Side-chain swaps in an antibody Fv directed at a bacterial anti-sigma factor antagonist

The target is a bacterial anti-sigma factor antagonist: MLTVKSRQHGTATVIEPSGRIDSTTAKEFEQLIAPPLVAGSHRLVVDLSGLEYISSAGLRVFLTAAKQCKSAGGALTLCSASDGVREVFEISGFSSLFGLHDSVEAAVKVFGEATA

Starting Fv, with heavy (HC) and light (LC) chains each numbered sequentially: VH: EVQLQESGPSLVKPSQTLSLTCSVTGDSVTYHAWSWIRKFPGNKLEYMGYIFYKGSTYYHPSLKSRISITRDTSKNQYYLQLNSVTTEDTATYYCARISEPYWGQGTSVTVSS VL: DIVLTQSPATLSVTPGDSVSLSCRASQSVLDILHWYQQKSHESPRLLIKYTSMLMSGIPSRFSGSGSGTDFTLSINSVETEDFGMYFCQQASTKNLTFGGGTKLEIK

Here is the predicted structure of the unmutated complex.
């Protein structure tokens, strides 16, 4: 099961997935984050604290979203991954593409945002 | 800049334990994932296993019963132990960071009587 | 294990030729496939990540394509520095595996 919330933090949009991103939910996740990108919200922070599991299909969604953000002059950053989720990001080489931050506050510094 | 260097014996007898050290400079073994990889005669590469930034490990299923990867964060080093070696374990052994990979130079290990 | 089958095993070419190296996976790895180069007496060097993402500092004559189970590394106008071994590697599972390699050598 997957749920996704979003909120604003300065000029950045924080995406908060909860549950699992696997082969059965990856398409749903992709669709849930697409409106911010279409609406011009290209400064994204994904708060992974509620994410229990991610598969390689889920990693691809992040890669695609990050490329879209970069092409629009923004960025996608990640934070607060559990040990298990971080391990998936590390072995795939994914963390070297984006950086994996300890907190939302650290992640938003990529955009020059003041911390709260 | 990140640098990795393997060290250890070049010759090990069958049934003994192969022990290798990877010394890391320019980064911390408490960040990223750190692996051991070997290249057999005939140029086949094999990921043996890796240790994650908080110390958890993953091992290739075929090696799971005889491999151990550990670290010493105060020395910024991580280690390979491979028990009960046979001549089929003769290979060049590399340590490498998985994410944005940096590789050591490799160390040749021969298992022979 | 996900088996990666590379072909040909050896490719003999003259500098200036354009070549394609094949990597075929035993099951889908999506696009989570990387390409390494290893020259004699050197450690492997990552050329391409995620099928087609060229790493910084790698010449633009290298490119990658494919998806799922069939992948190709292309070298447009081979240079003398390009001779060596090429390996594909998948990271779609925790059990990371390499292909058997293709040797690119001078004719």

All structures and binding outcomes described here are computational predictions rather than measurements.

In round 1, the HC Y53S and HC S99M variant is predicted to gain affinity for the target. HC Tyr53 hydrogen-bonds to target Asp83 and rests against Arg86, whereas the smaller serine bonds to target Glu90 through both backbone and side chain. HC Met99 trades serine's hydrogen bonds to target Ser95 and Ser96 for packing on Gly93. Neither swap can be credited alone, and both enter the running best.

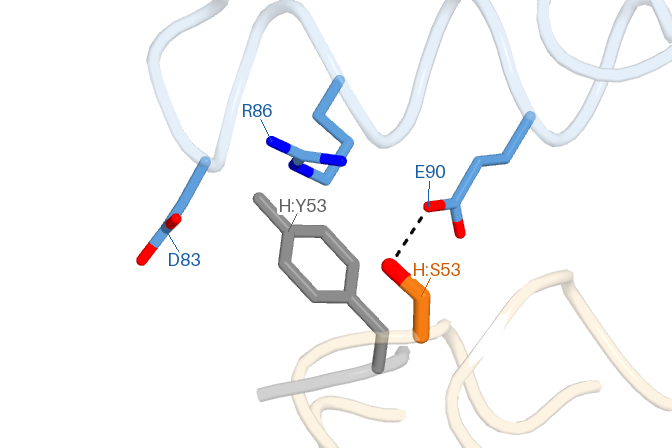
HC Y53S near target Asp83, Arg86 and Glu90, with the old side chain gray, the new one orange and target residues blue. Only one of the repeated predictions is pictured each time, with dashes for its possible hydrogen bonds; some don't hold up in repeat predictions, and the text doesn't count them.

In round 2, the HC I98L variant is modelled as about as good a binder as the running best. Both isomers pack against target Ile91, suggesting that this hydrophobic contact tolerates different branching. HC Ile98 stays.

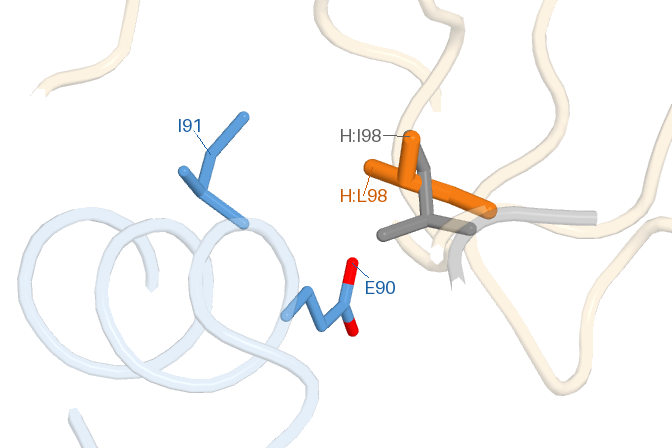
HC I98L beside target Glu90 and Ile91.

Round 3 pairs HC F52K with LC K49L, which seems to hurt predicted binding greatly. HC Phe52 lies across target Glu87, Glu90 and Ile91; lysine reaches only Glu87, forming a salt bridge, while HC Ser56 and LC Lys94 lose their bonds to that glutamate. LC Leu49 fits more closely against target Leu97, but this probably cannot offset the missing ring. Both swaps are discarded.

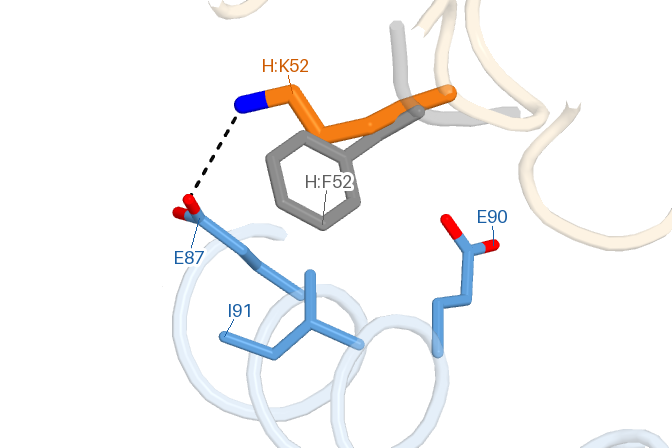
HC F52K with target Glu87, Glu90 and Ile91.

Should round 4's LC L30Y and LC A91H be adopted, the target is expected to be held about equally tightly. LC Tyr30 extends leucine's contact with target Ser56 to Ala57 and Arg60. LC His91 bonds to the backbone of target Ile91 and packs against Ser92, both only grazed by alanine. The added contacts bring no evident benefit, and neither swap is kept.

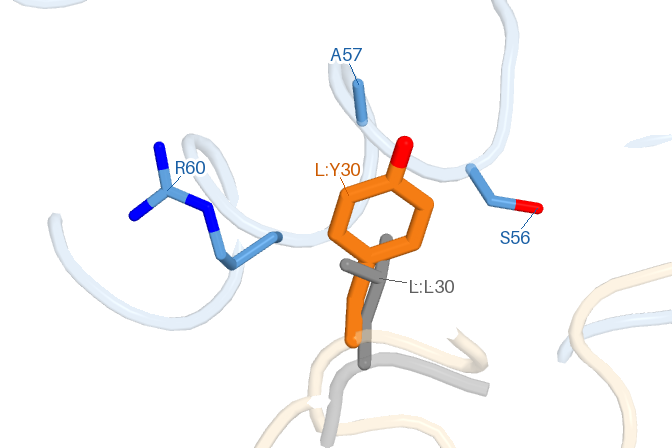
LC L30Y near target Ser56, Ala57 and Arg60.

Round 5 places HC A33M in the binder, which is computed to be roughly on par with the running best. Alanine scarcely reaches target Glu90, while methionine packs against Glu90 and Ile91. However, HC Ile98 and LC Leu96 lose contact with Ile91, and LC Lys94 trades its salt bridge for packing, so gains and losses may cancel. HC Ala33 remains.

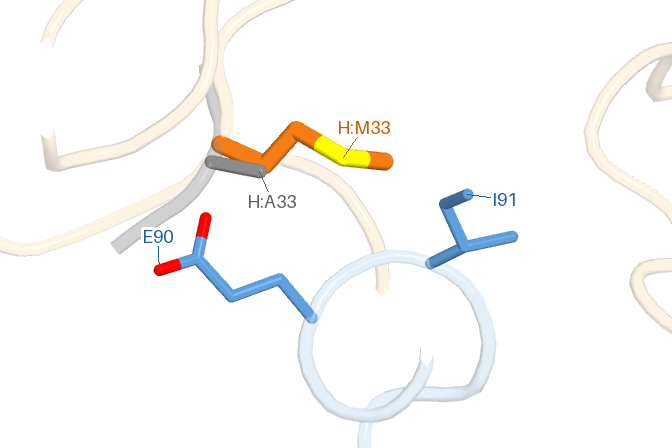
HC A33M beside target Glu90 and Ile91.

In round 6, the HC M99E variant is predicted to gain affinity. Methinine's single contact is with target Gly93, whereas glutamate packs against Glu90, Gly93 and Ser96 and hydrogen-bonds to Ser95 and Ser96. A carboxylate is a good acceptor for serine hydroxyls, which likely explains its advantage over a nonpolar side chain. HC Glu99 joins the running best.

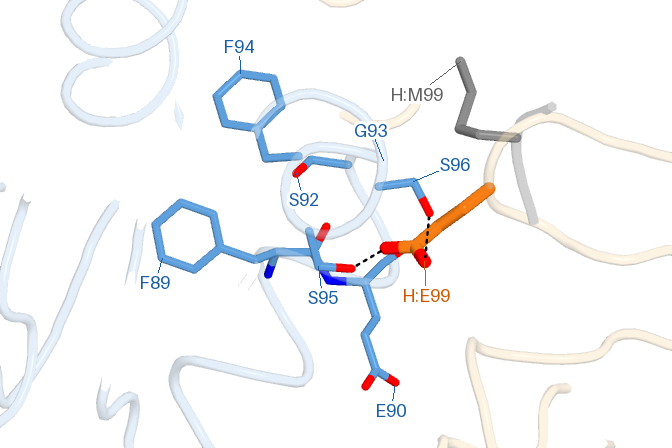
HC M99E with target Glu90, Gly93, Ser95, Ser96 and neighboring residues.

In round 7, the HC Y50F and HC F52N variant is modelled as a far worse binder than the running best. HC Phe50 keeps tyrosine's contact with target Ile91 and adds Glu87. HC Asn52 hydrogen-bonds to Glu87 but gives up phenylalanine's broad packing, and HC Ser56 loses its own bond to Glu87. Lost cover over the target helix is a plausible cause, though the swaps are not separated. Neither is retained.

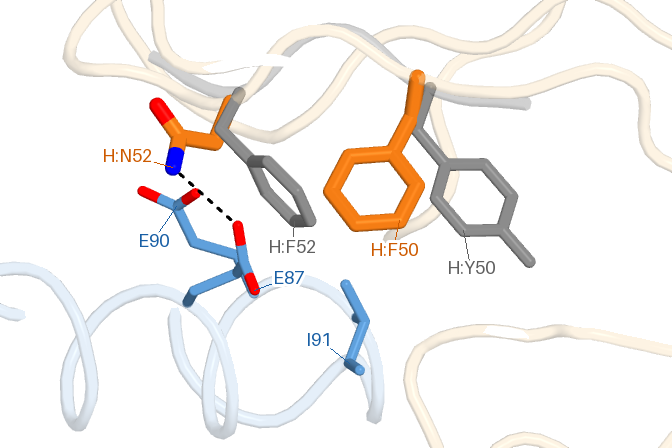
HC F52N and HC Y50F near target Glu87, Glu90 and Ile91.

Round 8 combines LC S92D and LC K94V, which together seem to hurt predicted binding. LC position 92 only brushes target Ser56 with either residue. LC Val94 packs against target Ile91 but cannot reproduce lysine's salt bridge to Glu87, which may account for the decline, along with packing lost elsewhere on target Leu59, Arg60 and Leu97. The running best is unchanged.

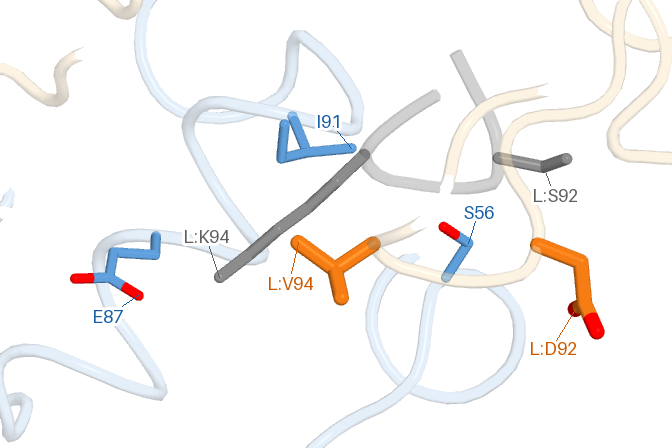
LC K94V and LC S92D with target Ser56, Glu87 and Ile91.

Should round 9's HC F52Y and LC L96V be adopted, the target is expected to be held much more weakly. HC Phe52 and LC Leu96 both contact target Ile91 in the running best, but the variant cannot be placed reliably, so no new contacts explain the result. An added hydroxyl, a shortened aliphatic side chain or both might disturb the fit. The pair is dropped.

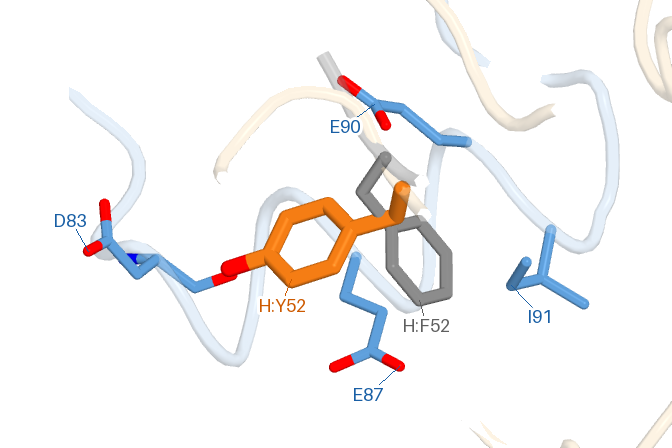
HC F52Y near target Asp83, Glu87, Glu90 and Ile91.

Round 10 puts LC A91P and LC T93G in the Fv, giving what is computed to be a poorer binder than the running best. Both positions only skim target Ile91 before and after, so contacts explain little. Proline restricts a backbone and glycine loosens it, and either might unsettle the loop bearing LC Lys94 and LC Leu96. Neither is carried forward.

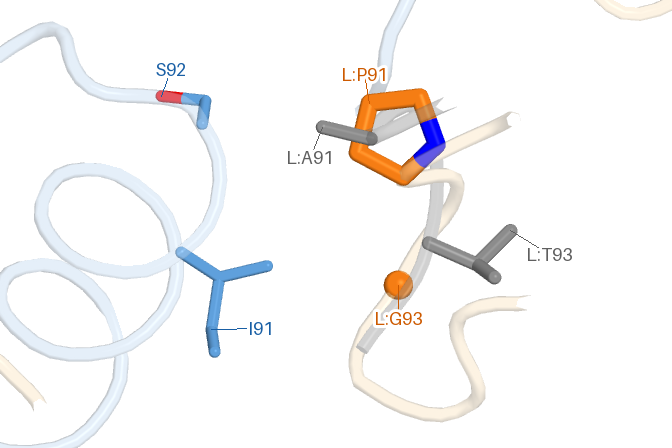
LC A91P and LC T93G beside target Ile91 and Ser92.

In round 11, the HC F52H and HC E99R variant is predicted to lose much of its affinity. No dependable pose emerges, leaving only the old contacts as a guide. Histidine is smaller and more polar than the ring covering target Ile91, and arginine cannot accept hydrogen bonds from target Ser95 and Ser96 as glutamate does. Either could be responsible, and both are set aside.

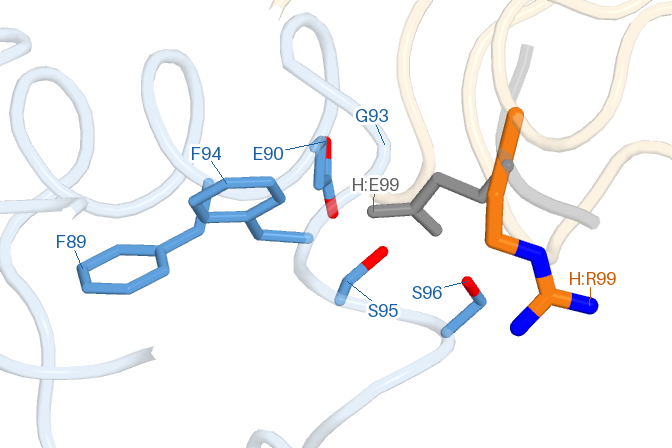
HC E99R with target Glu90, Gly93, Ser95, Ser96 and neighboring residues.

In round 12, the HC H32K variant is modelled as binding about as well as the running best. Histidine and lysine each hydrogen-bond to target Ser96, so either polar side chain appears to serve. HC His32 is kept.

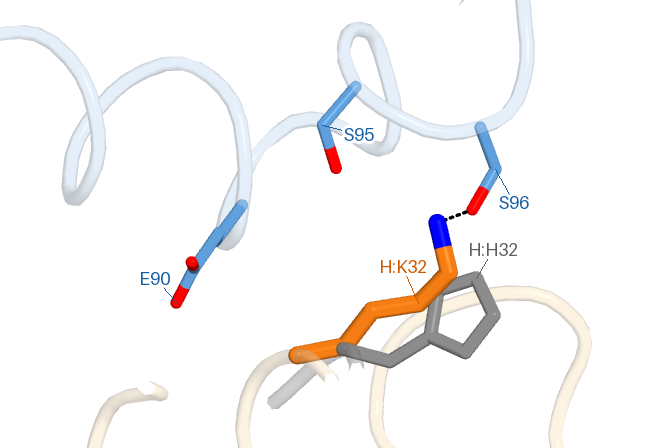
HC H32K near target Glu90, Ser95 and Ser96.

Round 13 joins HC A33Y to HC F52K, a combination that seems to hurt predicted binding severely. HC Tyr33 packs against target Glu87 and Glu90, where alanine contributes little, and HC Lys52 again exchanges broad packing for a salt bridge to Glu87. HC Ser53 loses its bonds to Glu90, and HC Glu99 now sits close to that like charge. The missing ring and the disruption around Glu90 may both contribute. Neither swap is adopted.

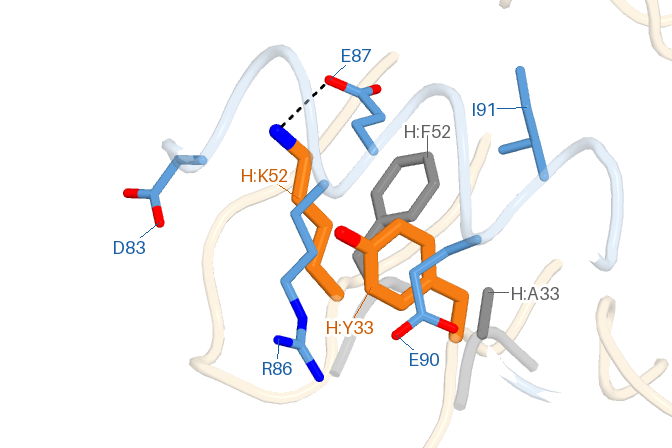
HC A33Y and HC F52K with target Asp83, Arg86, Glu87, Glu90 and Ile91.

Round 14 introduces HC A33K, and the Fv is computed to be a far poorer binder than the running best. Alanine lies at the fringe of target Glu90, but the lysine variant has no trustworthy pose from which to read contacts. Because methionine is tolerated here, the cost of burying a charge is a likelier cause than length alone, despite the nearby glutamate. HC Ala33 stays.

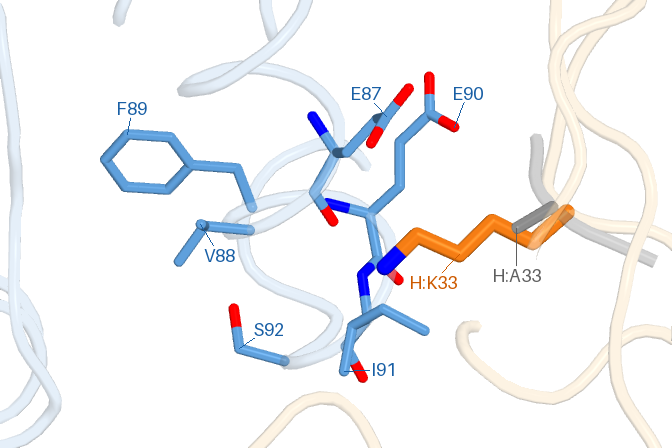
HC A33K laid onto the earlier design's pose, with target Glu87 through Ser92.

Should round 15's LC L30V and LC D31V be adopted, the target is expected to be held more tightly. LC Val30 preserves leucine's contacts with target Ser56 and Arg60. LC Asp31, salt-bridged to Arg60 in the starting design, hardly reaches it in the running best, whereas valine packs against it. Compact nonpolar residues may suit the aliphatic stem of this arginine, although neither swap is tested alone. Both are carried forward.

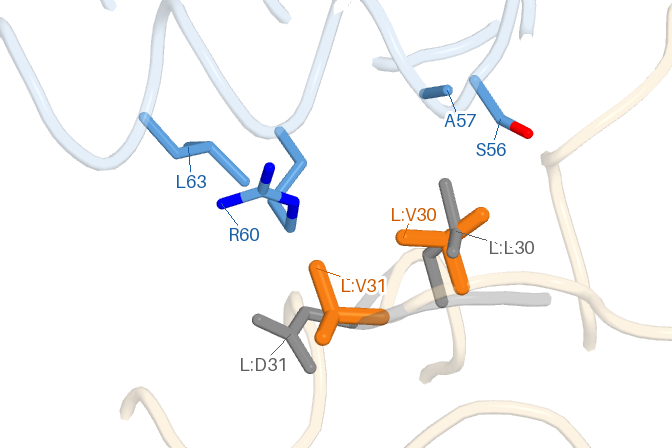
LC L30V and LC D31V near target Ser56, Ala57, Arg60 and Leu63.

The overall best design carries HC Y53S, HC S99E, LC L30V and LC D31V. It is predicted to bind far better than the starting Fv, with a confidently modelled interface.

Final sequence: VH: EVQLQESGPSLVKPSQTLSLTCSVTGDSVTYHAWSWIRKFPGNKLEYMGYIFSKGSTYYHPSLKSRISITRDTSKNQYYLQLNSVTTEDTATYYCARIEEPYWGQGTSVTVSS VL: DIVLTQSPATLSVTPGDSVSLSCRASQSVVVILHWYQQKSHESPRLLIKYTSMLMSGIPSRFSGSGSGTDFTLSINSVETEDFGMYFCQQASTKNLTFGGGTKLEIK

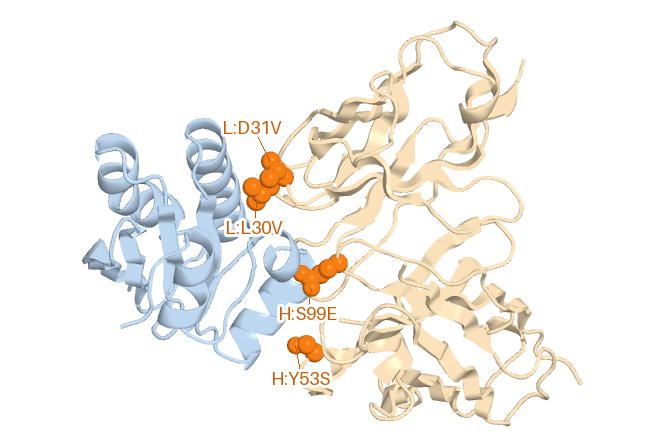
The whole final complex, with the target pale blue, the binder pale orange and side chains that differ from the start as orange spheres.

The predictions favor a hydrophobic cluster around target Ile91, built from HC Tyr50, HC Phe52, HC Ile98 (or leucine) and LC Leu96. Around it they favor matched polar partners: HC Ser53 for target Glu90, HC Ser56 and LC Lys94 for target Glu87, and a carboxylate at HC 99 for target Ser95 and Ser96, with histidine or lysine at HC 32 also bonding to Ser96. Valines at LC 30 and 31 suit target Arg60, while LC Tyr50 covers target Leu63, Phe94 and Leu97. The predictions disfavor lysine at HC 33, the paired swaps that remove LC Lys94, and proline with glycine at LC 91 and 93. Replacing HC Phe52 also looks best avoided, since every variant lacking it is predicted to bind far worse, although each carries a second swap.